Designing a minibinder against a CoA pyrophosphatase

The target, a CoA pyrophosphatase from Gemmatimonadota, posed a problem of mixed chemistry. Its site combined greasy and aromatic side chains with charged arginines and loops whose backbone offered hydrogen bonds. A binder had to cover the nonpolar surface without leaving polar groups stripped of water and unpaired. All structures and binding outcomes here were predicted by a model, and none was measured in an assay.

Target sequence: MSALLDRLFAELAQQPPVRVDLPEHPHAAVALLLAPDPDRLLLIRRAERVGDPWSGQLALPGGRREAHDVDLLHTAIRETAEETGLHLDRQWHRADLDDLAPMTPVLPPIVVRPFAFQLAEALAAGLSAEVAGVAWVPLATLAAPEAYRDAEIDVRGVPRIVRGYHLEDGLLWGMTERIVTPVVARWRKLSGR

Starting binder sequence: NTFNEMYFEVVDMLKFFPDMLLDAVKETRKNFEKEYGDDDSEDAKEFKKFLDDLLKILEEKAK

Co-folded model of the target and the binder:
């Protein structure tokens, strides 16, 4: 058990999450899974496809709400099971995090809702057609100063500087980074790092 | 250029949700045509080709 994770979730639960009110648009849910010994986060690596600009990218488990999901928390649980074989108990959900949505007008305004889960142990995760890798990444690794820094990414020869986590399995950037960073920052503060 | 942010946000969104990808890219392509359909610049042509190529990949996966 982790007293540090207990305090982290107590603080996350006190903050009302920012919500994007677009009820007529698609909603998706992602699962942020934390486990102790050491305190660590589950990341997946998306399956590679020839010519795809997102091949091998790091992400959280998740997906689109379907008509039979009673709520978005159910979506996060269902997609995590489908993608990794991990069967999350609804009781492990401890906090809601801020909504995200695309910023450019040409993209459909899909609302992404992250749900944070506290697990008693780092459960074994499997692969699927959409998931080529899984890793429990220590929060201390993510919190290290040398991990979180600028990177250049390239999409079809168009470079951009982003801020991300330089991990063994790749770069964590974009919406996933925006979800993870506030949690890692809070954890770092509580740990005294 | 105007289209750089659109490239990055398309890529960012697509890495999240494979089961939403086809519908999202179809809607993006439709919106692009409404806003930039008359834009003959090389940058607009390149972004259009990017979306069309991506749709081809996603439609083959859906089979």
């Amino acid at each position: 058990m982790s007293a540090l994770l207990d305090r982290l979730f107590a603080e996350l639960a006190q903050q009302p999450p920012v919500r994007v009110d677009l009820p007529e648009h698609p909603h998706a849910a992602v699962a942020l899974l934390l486990a102790p010994d050491p305190d660590r986060l589950l990341l997946i690596r998306r399956a590679e496809r020839v010519g795809d600009p997102w091949s091998g990218q790091l992400a959280l488990p998740g997906g689109r709400r379907e008509a039979h999901d009673v709520d978005l928390l159910h979506t996060a649980i269902r997609e995590t099971a489908e993608e990794t074989g991990l069967h999350l108990d609804r009781q492990w959900h401890r906090a809601d995090l801020d909504d995200l949505a695309p910023m450019t007008p040409v993209l459909p305004p899909i609302v992404v809702r992250p749900f944070a889960f506290q697990l008693a142990e780092a459960l074994a995760a499997g692969l699927s057609a959409e998931v080529a890798g899984v890793a429990w990444v220590p929060l201390a690794t993510l919190a290290a100063p040398e991990a979180y820094r600028d990177a250049e990414i390239d999409v079809r020869g168009v470079p951009r500087i982003v801020r991300g986590y330089h991990l063994e399995d790749g770069l964590l950037w974009g919406m996933t980074e925006r979800i993870v960073t506030p949690v890692v920052a809070r954890w770092r503060k509580l740990s005294g790092r | 250029n105007t289209f750089n942010e659109m490239y990055f946000e398309v890529v960012d969104m697509l890495k999240f949700f494979p089961d939403m990808l086809l519908d999202a890219v179809k809607e993006t392509r439709k919106n692009f045509e409404k806003e930039y359909g008359d834009d003959d610049s090389e940058d607009a042509k390149e972004f259009k080709k990017f979306l069309d190529d991506l749709l081809k990949i996603l439609e083959e996966k859906a089979k």

The binder had 63 residues in three helices. Helix 1 lay along the site, helix 2 met the target loop around V106, and helix 3 reached target W54 and R156. Each trial altered the working design, the best found up to that point. Changes always refer to binder residues.

Trial 1. M20->D, in the loop after helix 1, was predicted to strengthen binding. The methionine had rested against target R64 and I110, whereas the aspartate formed a salt bridge with R64. Pairing that charge plausibly helped, but the binder also shifted, and its E5 exchanged target R160 for R178. The change entered the working design.

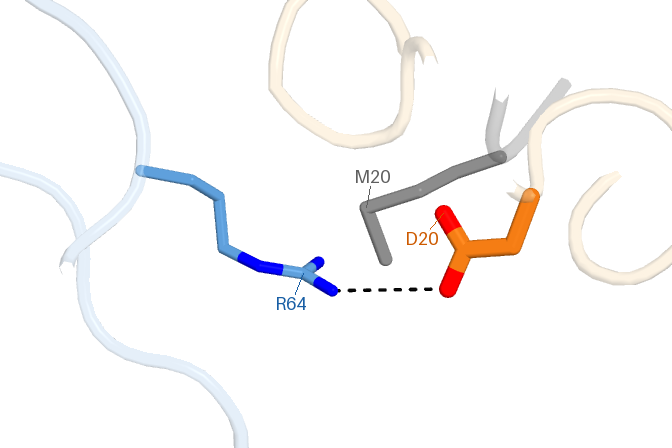
M20->D beside target R64, with the old binder laid onto the new pose; old side chains are gray, new ones orange and target residues blue. In every panel, a dashed line is a polar contact in that particular model; only those that persist from model to model count as bonds in the text.

Trial 2. K15->D in helix 1, with E46->L and I57->E in helix 3, left predicted affinity about the same. Position 15 traded contact with target W54 for salt bridges to target R46 and R49. Binder E57 paired with target R156, which the isoleucine had only grazed, while binder L46 gave up the glutamate's bridge to target R160. Gains and losses may have cancelled, and nothing was kept.

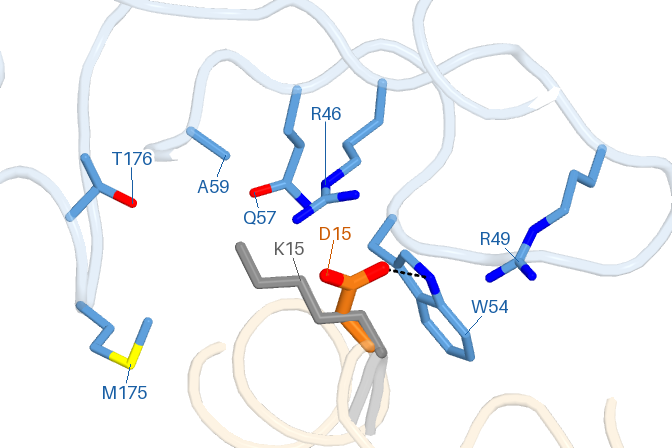
K15->D among target R46, R49, W54 and Q57.

Trial 3. E46->D, alone in helix 3, scored below the working design and was discarded. The side chain, one carbon shorter, no longer bridged to target R160 and only brushed R156. Binder Y7 also lost R160, and binder E5 lost R178. These wider losses may have mattered, since trial 2 had removed the same bridge at no net cost.

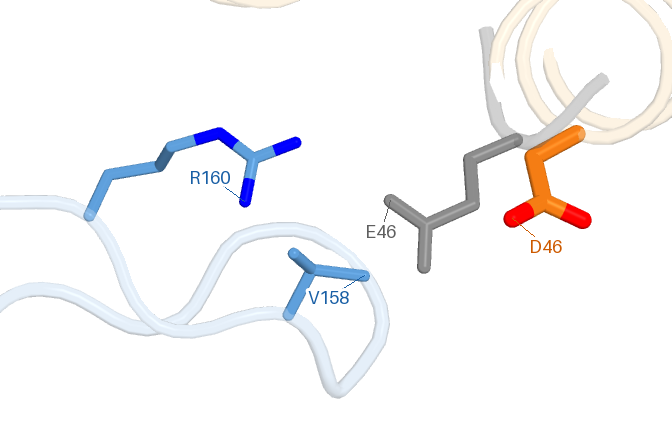
E46->D near target V158 and R160.

Trial 4. With K15->D alone, predicted affinity decreased. The lysine's contact with target W54 disappeared, and this time the aspartate formed no salt bridges, lying only loosely against target R46 and Q57. An acid here evidently could not count on finding a partner. The lysine stayed in the working design.

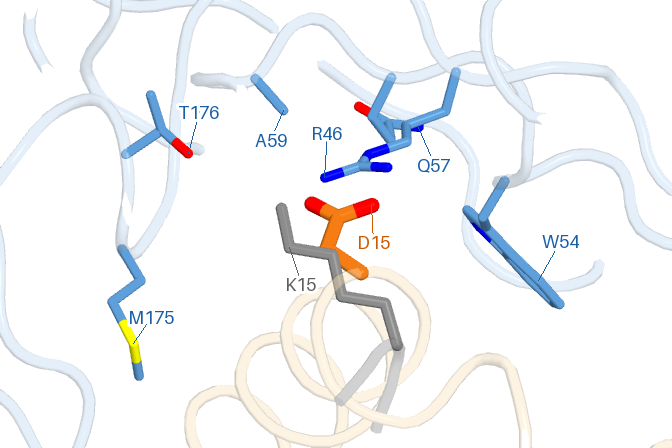
K15->D with target R46, W54, Q57 and M175.

Trial 5. E5->Q and F8->I in helix 1, together with I57->E in helix 3, scored above the working design. Binder Q5 gave up the bridge to target R178 and lay against M103 and T104. The smaller binder I8 kept the phenylalanine's contacts with target V162 and W173 but left R160. Binder E57 again paired with target R156, an acid being a natural partner for arginine. No change could be credited separately, and all three were carried forward.

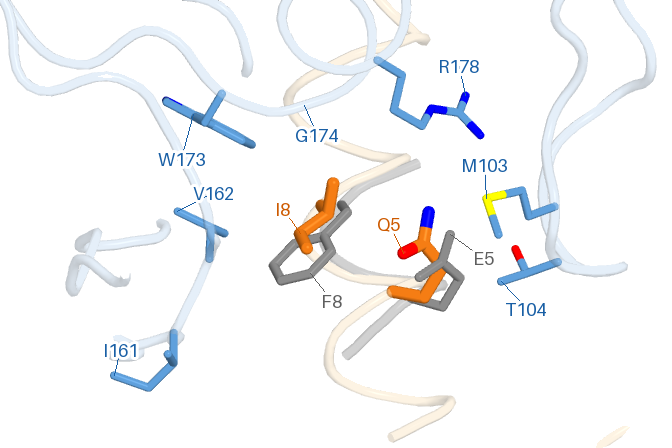
F8->I and E5->Q with target M103, T104, V162, W173 and R178.

Trial 6. N4->F and E9->M in helix 1, plus T28->F in helix 2, were predicted to weaken binding greatly. Binder E9 had hydrogen-bonded to the backbone of target M103 and T104 and to the T104 side chain. Methionine made none of these bonds, and the pose shifted. Binder F4 replaced a hydrogen bond to the target I161 backbone with packing on R160, while binder F28 reached target L107 as well as V106. The added nonpolar contact apparently could not repay the lost hydrogen bonds, and the set was rejected.

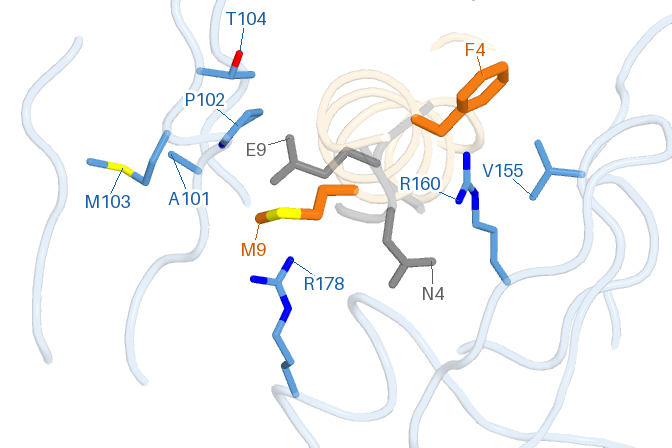
E9->M and N4->F with target P102, M103, T104, R160 and R178.

Trial 7. V10->G, L21->D and K61->Y, one in each helix, decreased predicted affinity and were dropped. Binder L21 had packed on target W54, but the aspartate sat near the like charge of target D52. Binder Y61 lost the lysine's salt bridge to D52 and its hydrogen bond to the target V50 backbone. Position 10 had little target contact either way, though glycine tends to destabilize helices. Any of the three could have contributed.

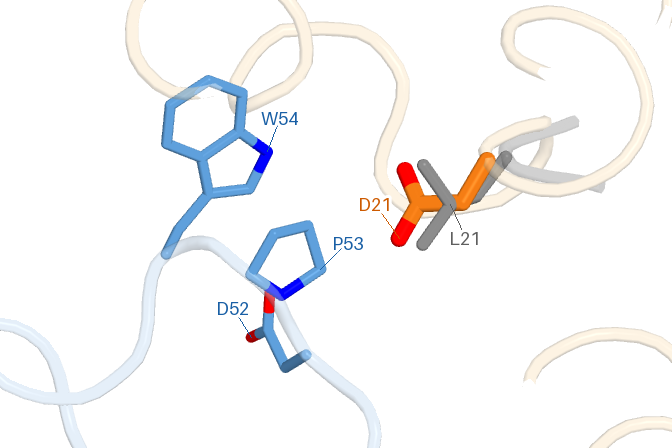
L21->D beside target D52, P53 and W54.

Trial 8. Predicted affinity increased with K15->D and F16->L in helix 1 and T28->I in helix 2. Binder L16 touched fewer residues than the phenylalanine but kept target I110, V112 and a backbone hydrogen bond to R64. Binder I28 extended the threonine's contact with target V106 to L107, a good chemical match for an aliphatic side chain. Binder D15 sat near the like charge of target D52 and had scored poorly alone, so the gain probably came from the other changes. All three joined the working design.

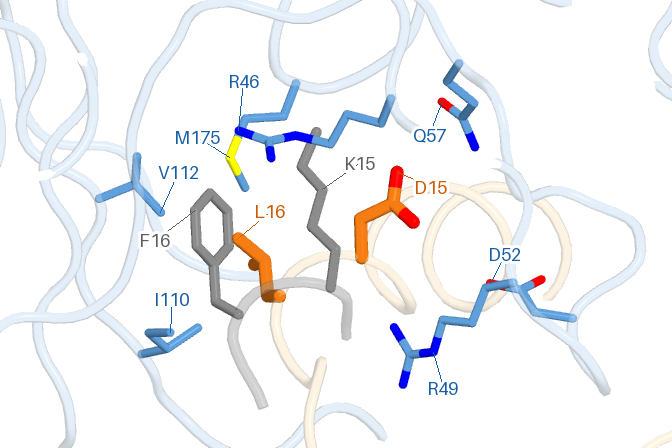
F16->L and K15->D with target R49, D52, I110, V112 and M175.

Trial 9. V11->I in helix 1, combined with the reversions L16->F and I28->T, scored below the working design and was not kept. Binder I11 stayed on target W54 and gained W173, but lost V155 and a backbone hydrogen bond to target Q57. Binder F16 regained target A28, V30 and M175, while binder T28 lost target L107. Broader contact at position 16 thus did not guarantee a better design.

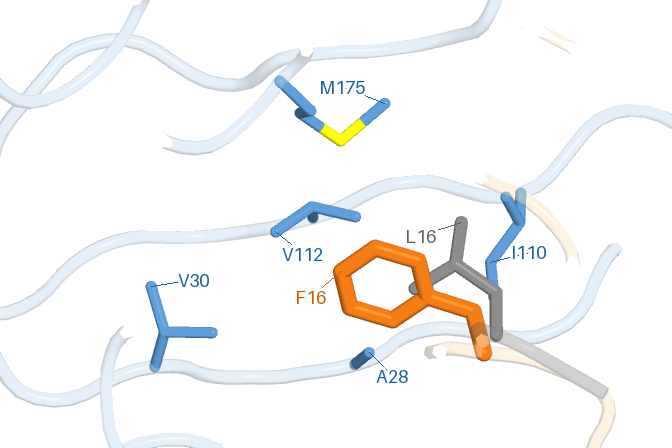
L16->F among target A28, V30, I110, V112 and M175.

Trial 10. T2->I and D38->N, both in loops, together with V11->I, made little difference to predicted affinity. Binder I2 only skimmed target T104, and position 38 stayed off the interface. Binder I11 retained the valine's contacts and added target W173. Isoleucine therefore seemed tolerable here, which pointed toward the reversions as the cost in trial 9. The working design was unchanged.

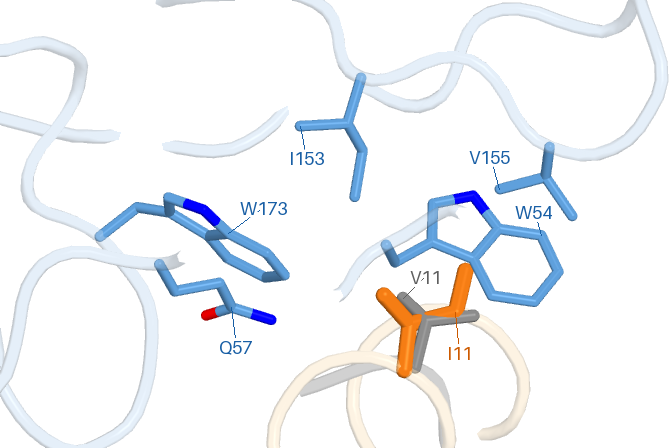
V11->I with target W54, Q57, V155 and W173.

Trial 11. E9->M, alone in helix 1, scored far below the working design. The methionine kept only target L107, losing contact with P102, M103 and T104 and every hydrogen bond the glutamate had made there. A new salt bridge from binder D12 to target R178 did not compensate. A carboxylate accepts hydrogen bonds from backbone amides far better than methionine can, which probably explained this result and much of trial 6. The glutamate was retained.

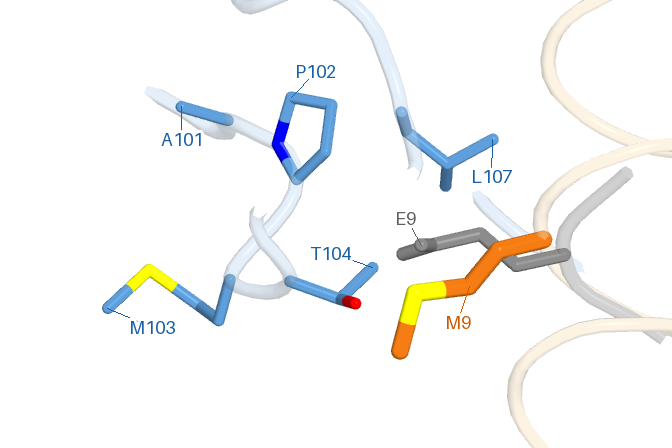
E9->M against target P102, M103, T104 and L107.

Trial 12. M6->E in helix 1, with E46->L and F50->W in helix 3, was predicted to strengthen binding, and all three were adopted. Binder E6 lay on target T104 and V106 as the methionine had, and position 46 had no lasting target contact before or after. Binder W50 kept the phenylalanine's packing on target W54, V155 and R156 and added a hydrogen bond to the V155 backbone. The indole NH, which phenylalanine lacks, offered a plausible but unisolated source of the gain.

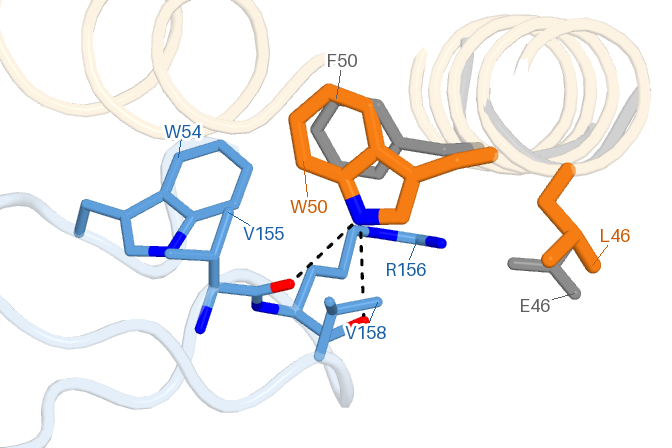
F50->W and E46->L with target W54, V155, R156 and V158.

Trial 13. V11->I, L21->A and W50->F, one in each helix, scored level with the working design and were set aside. Binder I11 touched the same residues as valine, and binder A21 withdrew from target D52. Binder F50 lost target W54 and the hydrogen bond to V155. New contacts from binder N4 and Q5 may have offset this, but the result cautioned against treating tryptophan as essential.

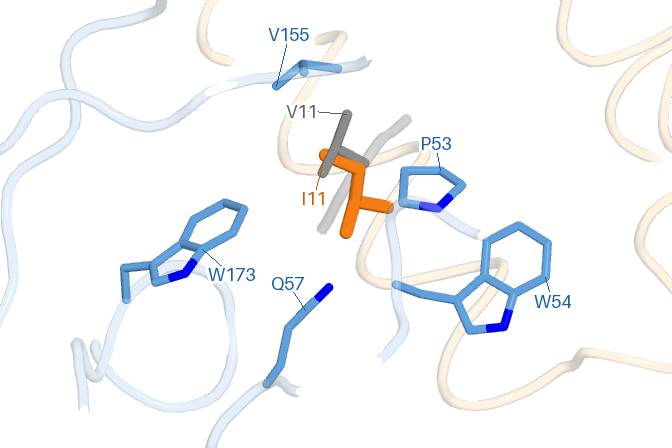
V11->I beside target P53, W54, V155 and W173.

Trial 14. L14->V, N31->L and F47->Q, in helices 1, 2 and 3 respectively, sharply decreased predicted affinity and were rejected. Binder L14 had packed on target W54, binder N31 had hydrogen-bonded to the target V106 backbone, and binder F47 had hardly reached the target. The variant could not be placed reliably, so its contacts explained nothing. Leucine's inability to replace the hydrogen bond was one possible cause, and a disturbed binder core was another.

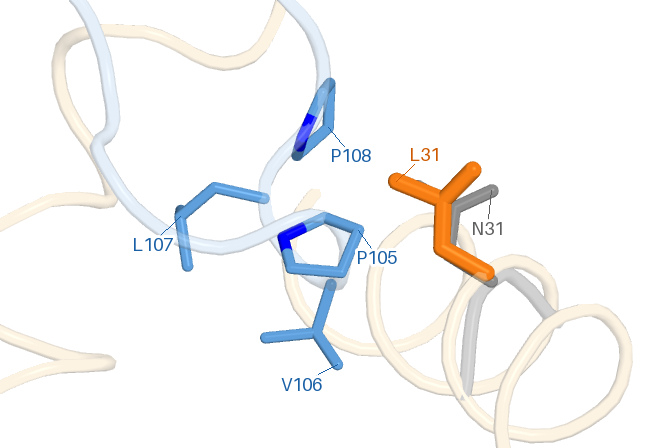
N31->L near target P105, V106, L107 and P108, with the variant laid onto the earlier design's pose.

Trial 15. Y7->S in helix 1, with L21->T and E35->Q in helix 2, scored below the working design. Binder Y7 had covered target V155, V158 and R160, whereas serine offered only a hydrogen bond to R160. Binder T21 left target D52, and binder Q35 stayed on target P105. Loss of the ring's broad packing seemed the likeliest cause, and none of the changes was kept.

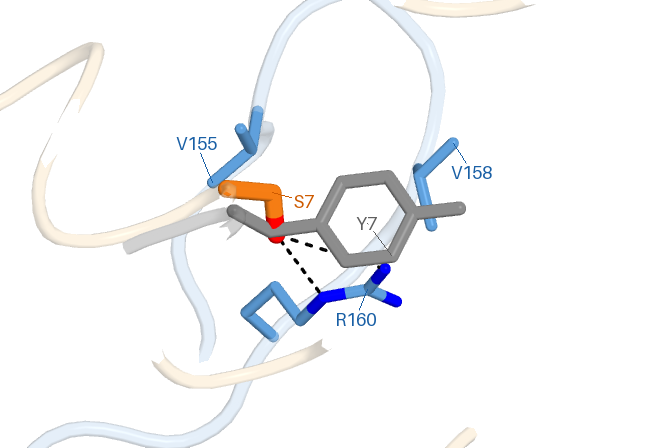
Y7->S with target V155, V158 and R160.

Trial 16. E6->M, V10->T and V11->I, all in helix 1, were predicted to weaken binding and were discarded. Binder M6 still lay on target T104 and V106, binder T10 grazed target L107 as valine had, and binder I11 lost target W173. Elsewhere, binder Y7 lost its packing on target V155, and binder E9 its packing on T104. These modest differences did not single out a cause.

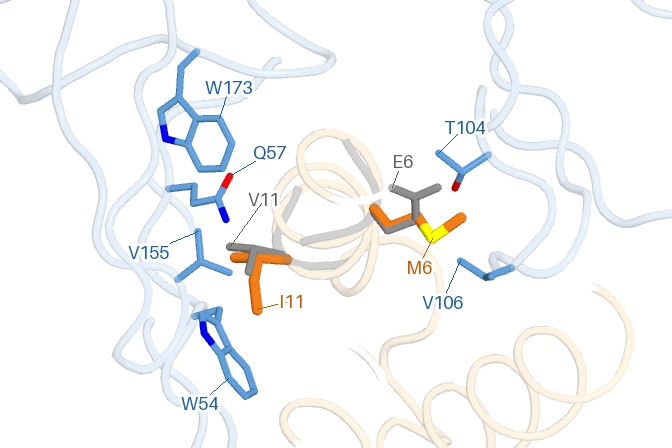
V11->I and E6->M with target W54, T104, V106, V155 and W173.

Trial 17. E9->I and D15->G in helix 1, with I28->T in helix 2, scored far below the working design and were not adopted. Binder I9 made only glancing contact with target T104 and none of the glutamate's hydrogen bonds. Binder G15 removed the like charge near target D52, while binder T28 lost target L107 and P108. Although not isolated here, the loss at position 9 agreed with both methionine trials.

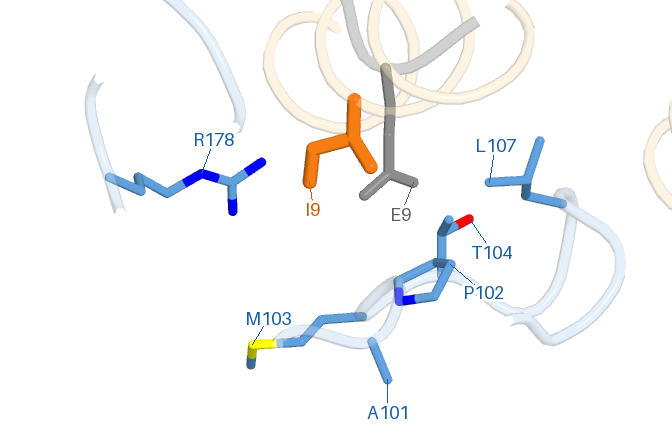
E9->I with target P102, M103, T104 and L107.

The best design was the one from trial 12. It scored far above the starting binder, and its interface was predicted with confidence.

Final binder sequence: NTFNQEYIEVVDMLDLFPDDLLDAVKEIRKNFEKEYGDDDSEDAKLFKKWLDDLLKELEEKAK

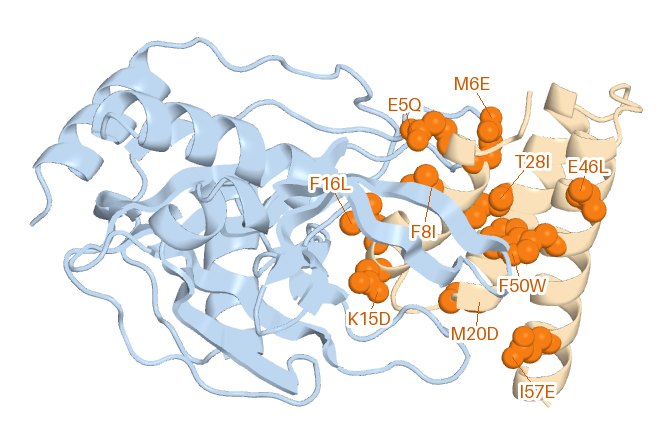
The final complex, with the target pale blue, the binder pale orange and side chains that differ from the start shown as orange spheres.

Above all, the predictions favored glutamate at binder position 9, hydrogen-bonded to target M103 and T104. Every nonpolar replacement tried there came with a large drop in predicted affinity. Around it, the favored designs had binder Y7 over target V155, V158 and R160, valine or isoleucine at position 11 against target W54 and W173, and binder L14 on target W54. Aliphatic residues served at position 16, on target I110 and V112, and at position 28, on target V106 to P108. Helix 3 supplied an aromatic ring at position 50 and an acid at position 57, facing target R156. Most of these preferences rested on grouped changes.

Binder D12 and N31 hydrogen-bonded to the target backbone at M175 and V106 in both the starting and final designs, though neither was tested alone. Aspartate at position 20 helped on its own, but its bridge to target R64 was absent from the final interface. The predictions argued against trading backbone hydrogen bonds for nonpolar bulk and against relying on an acid at position 15. More tentatively, they disfavored shrinking binder Y7 or placing an acid at position 21, beside target D52.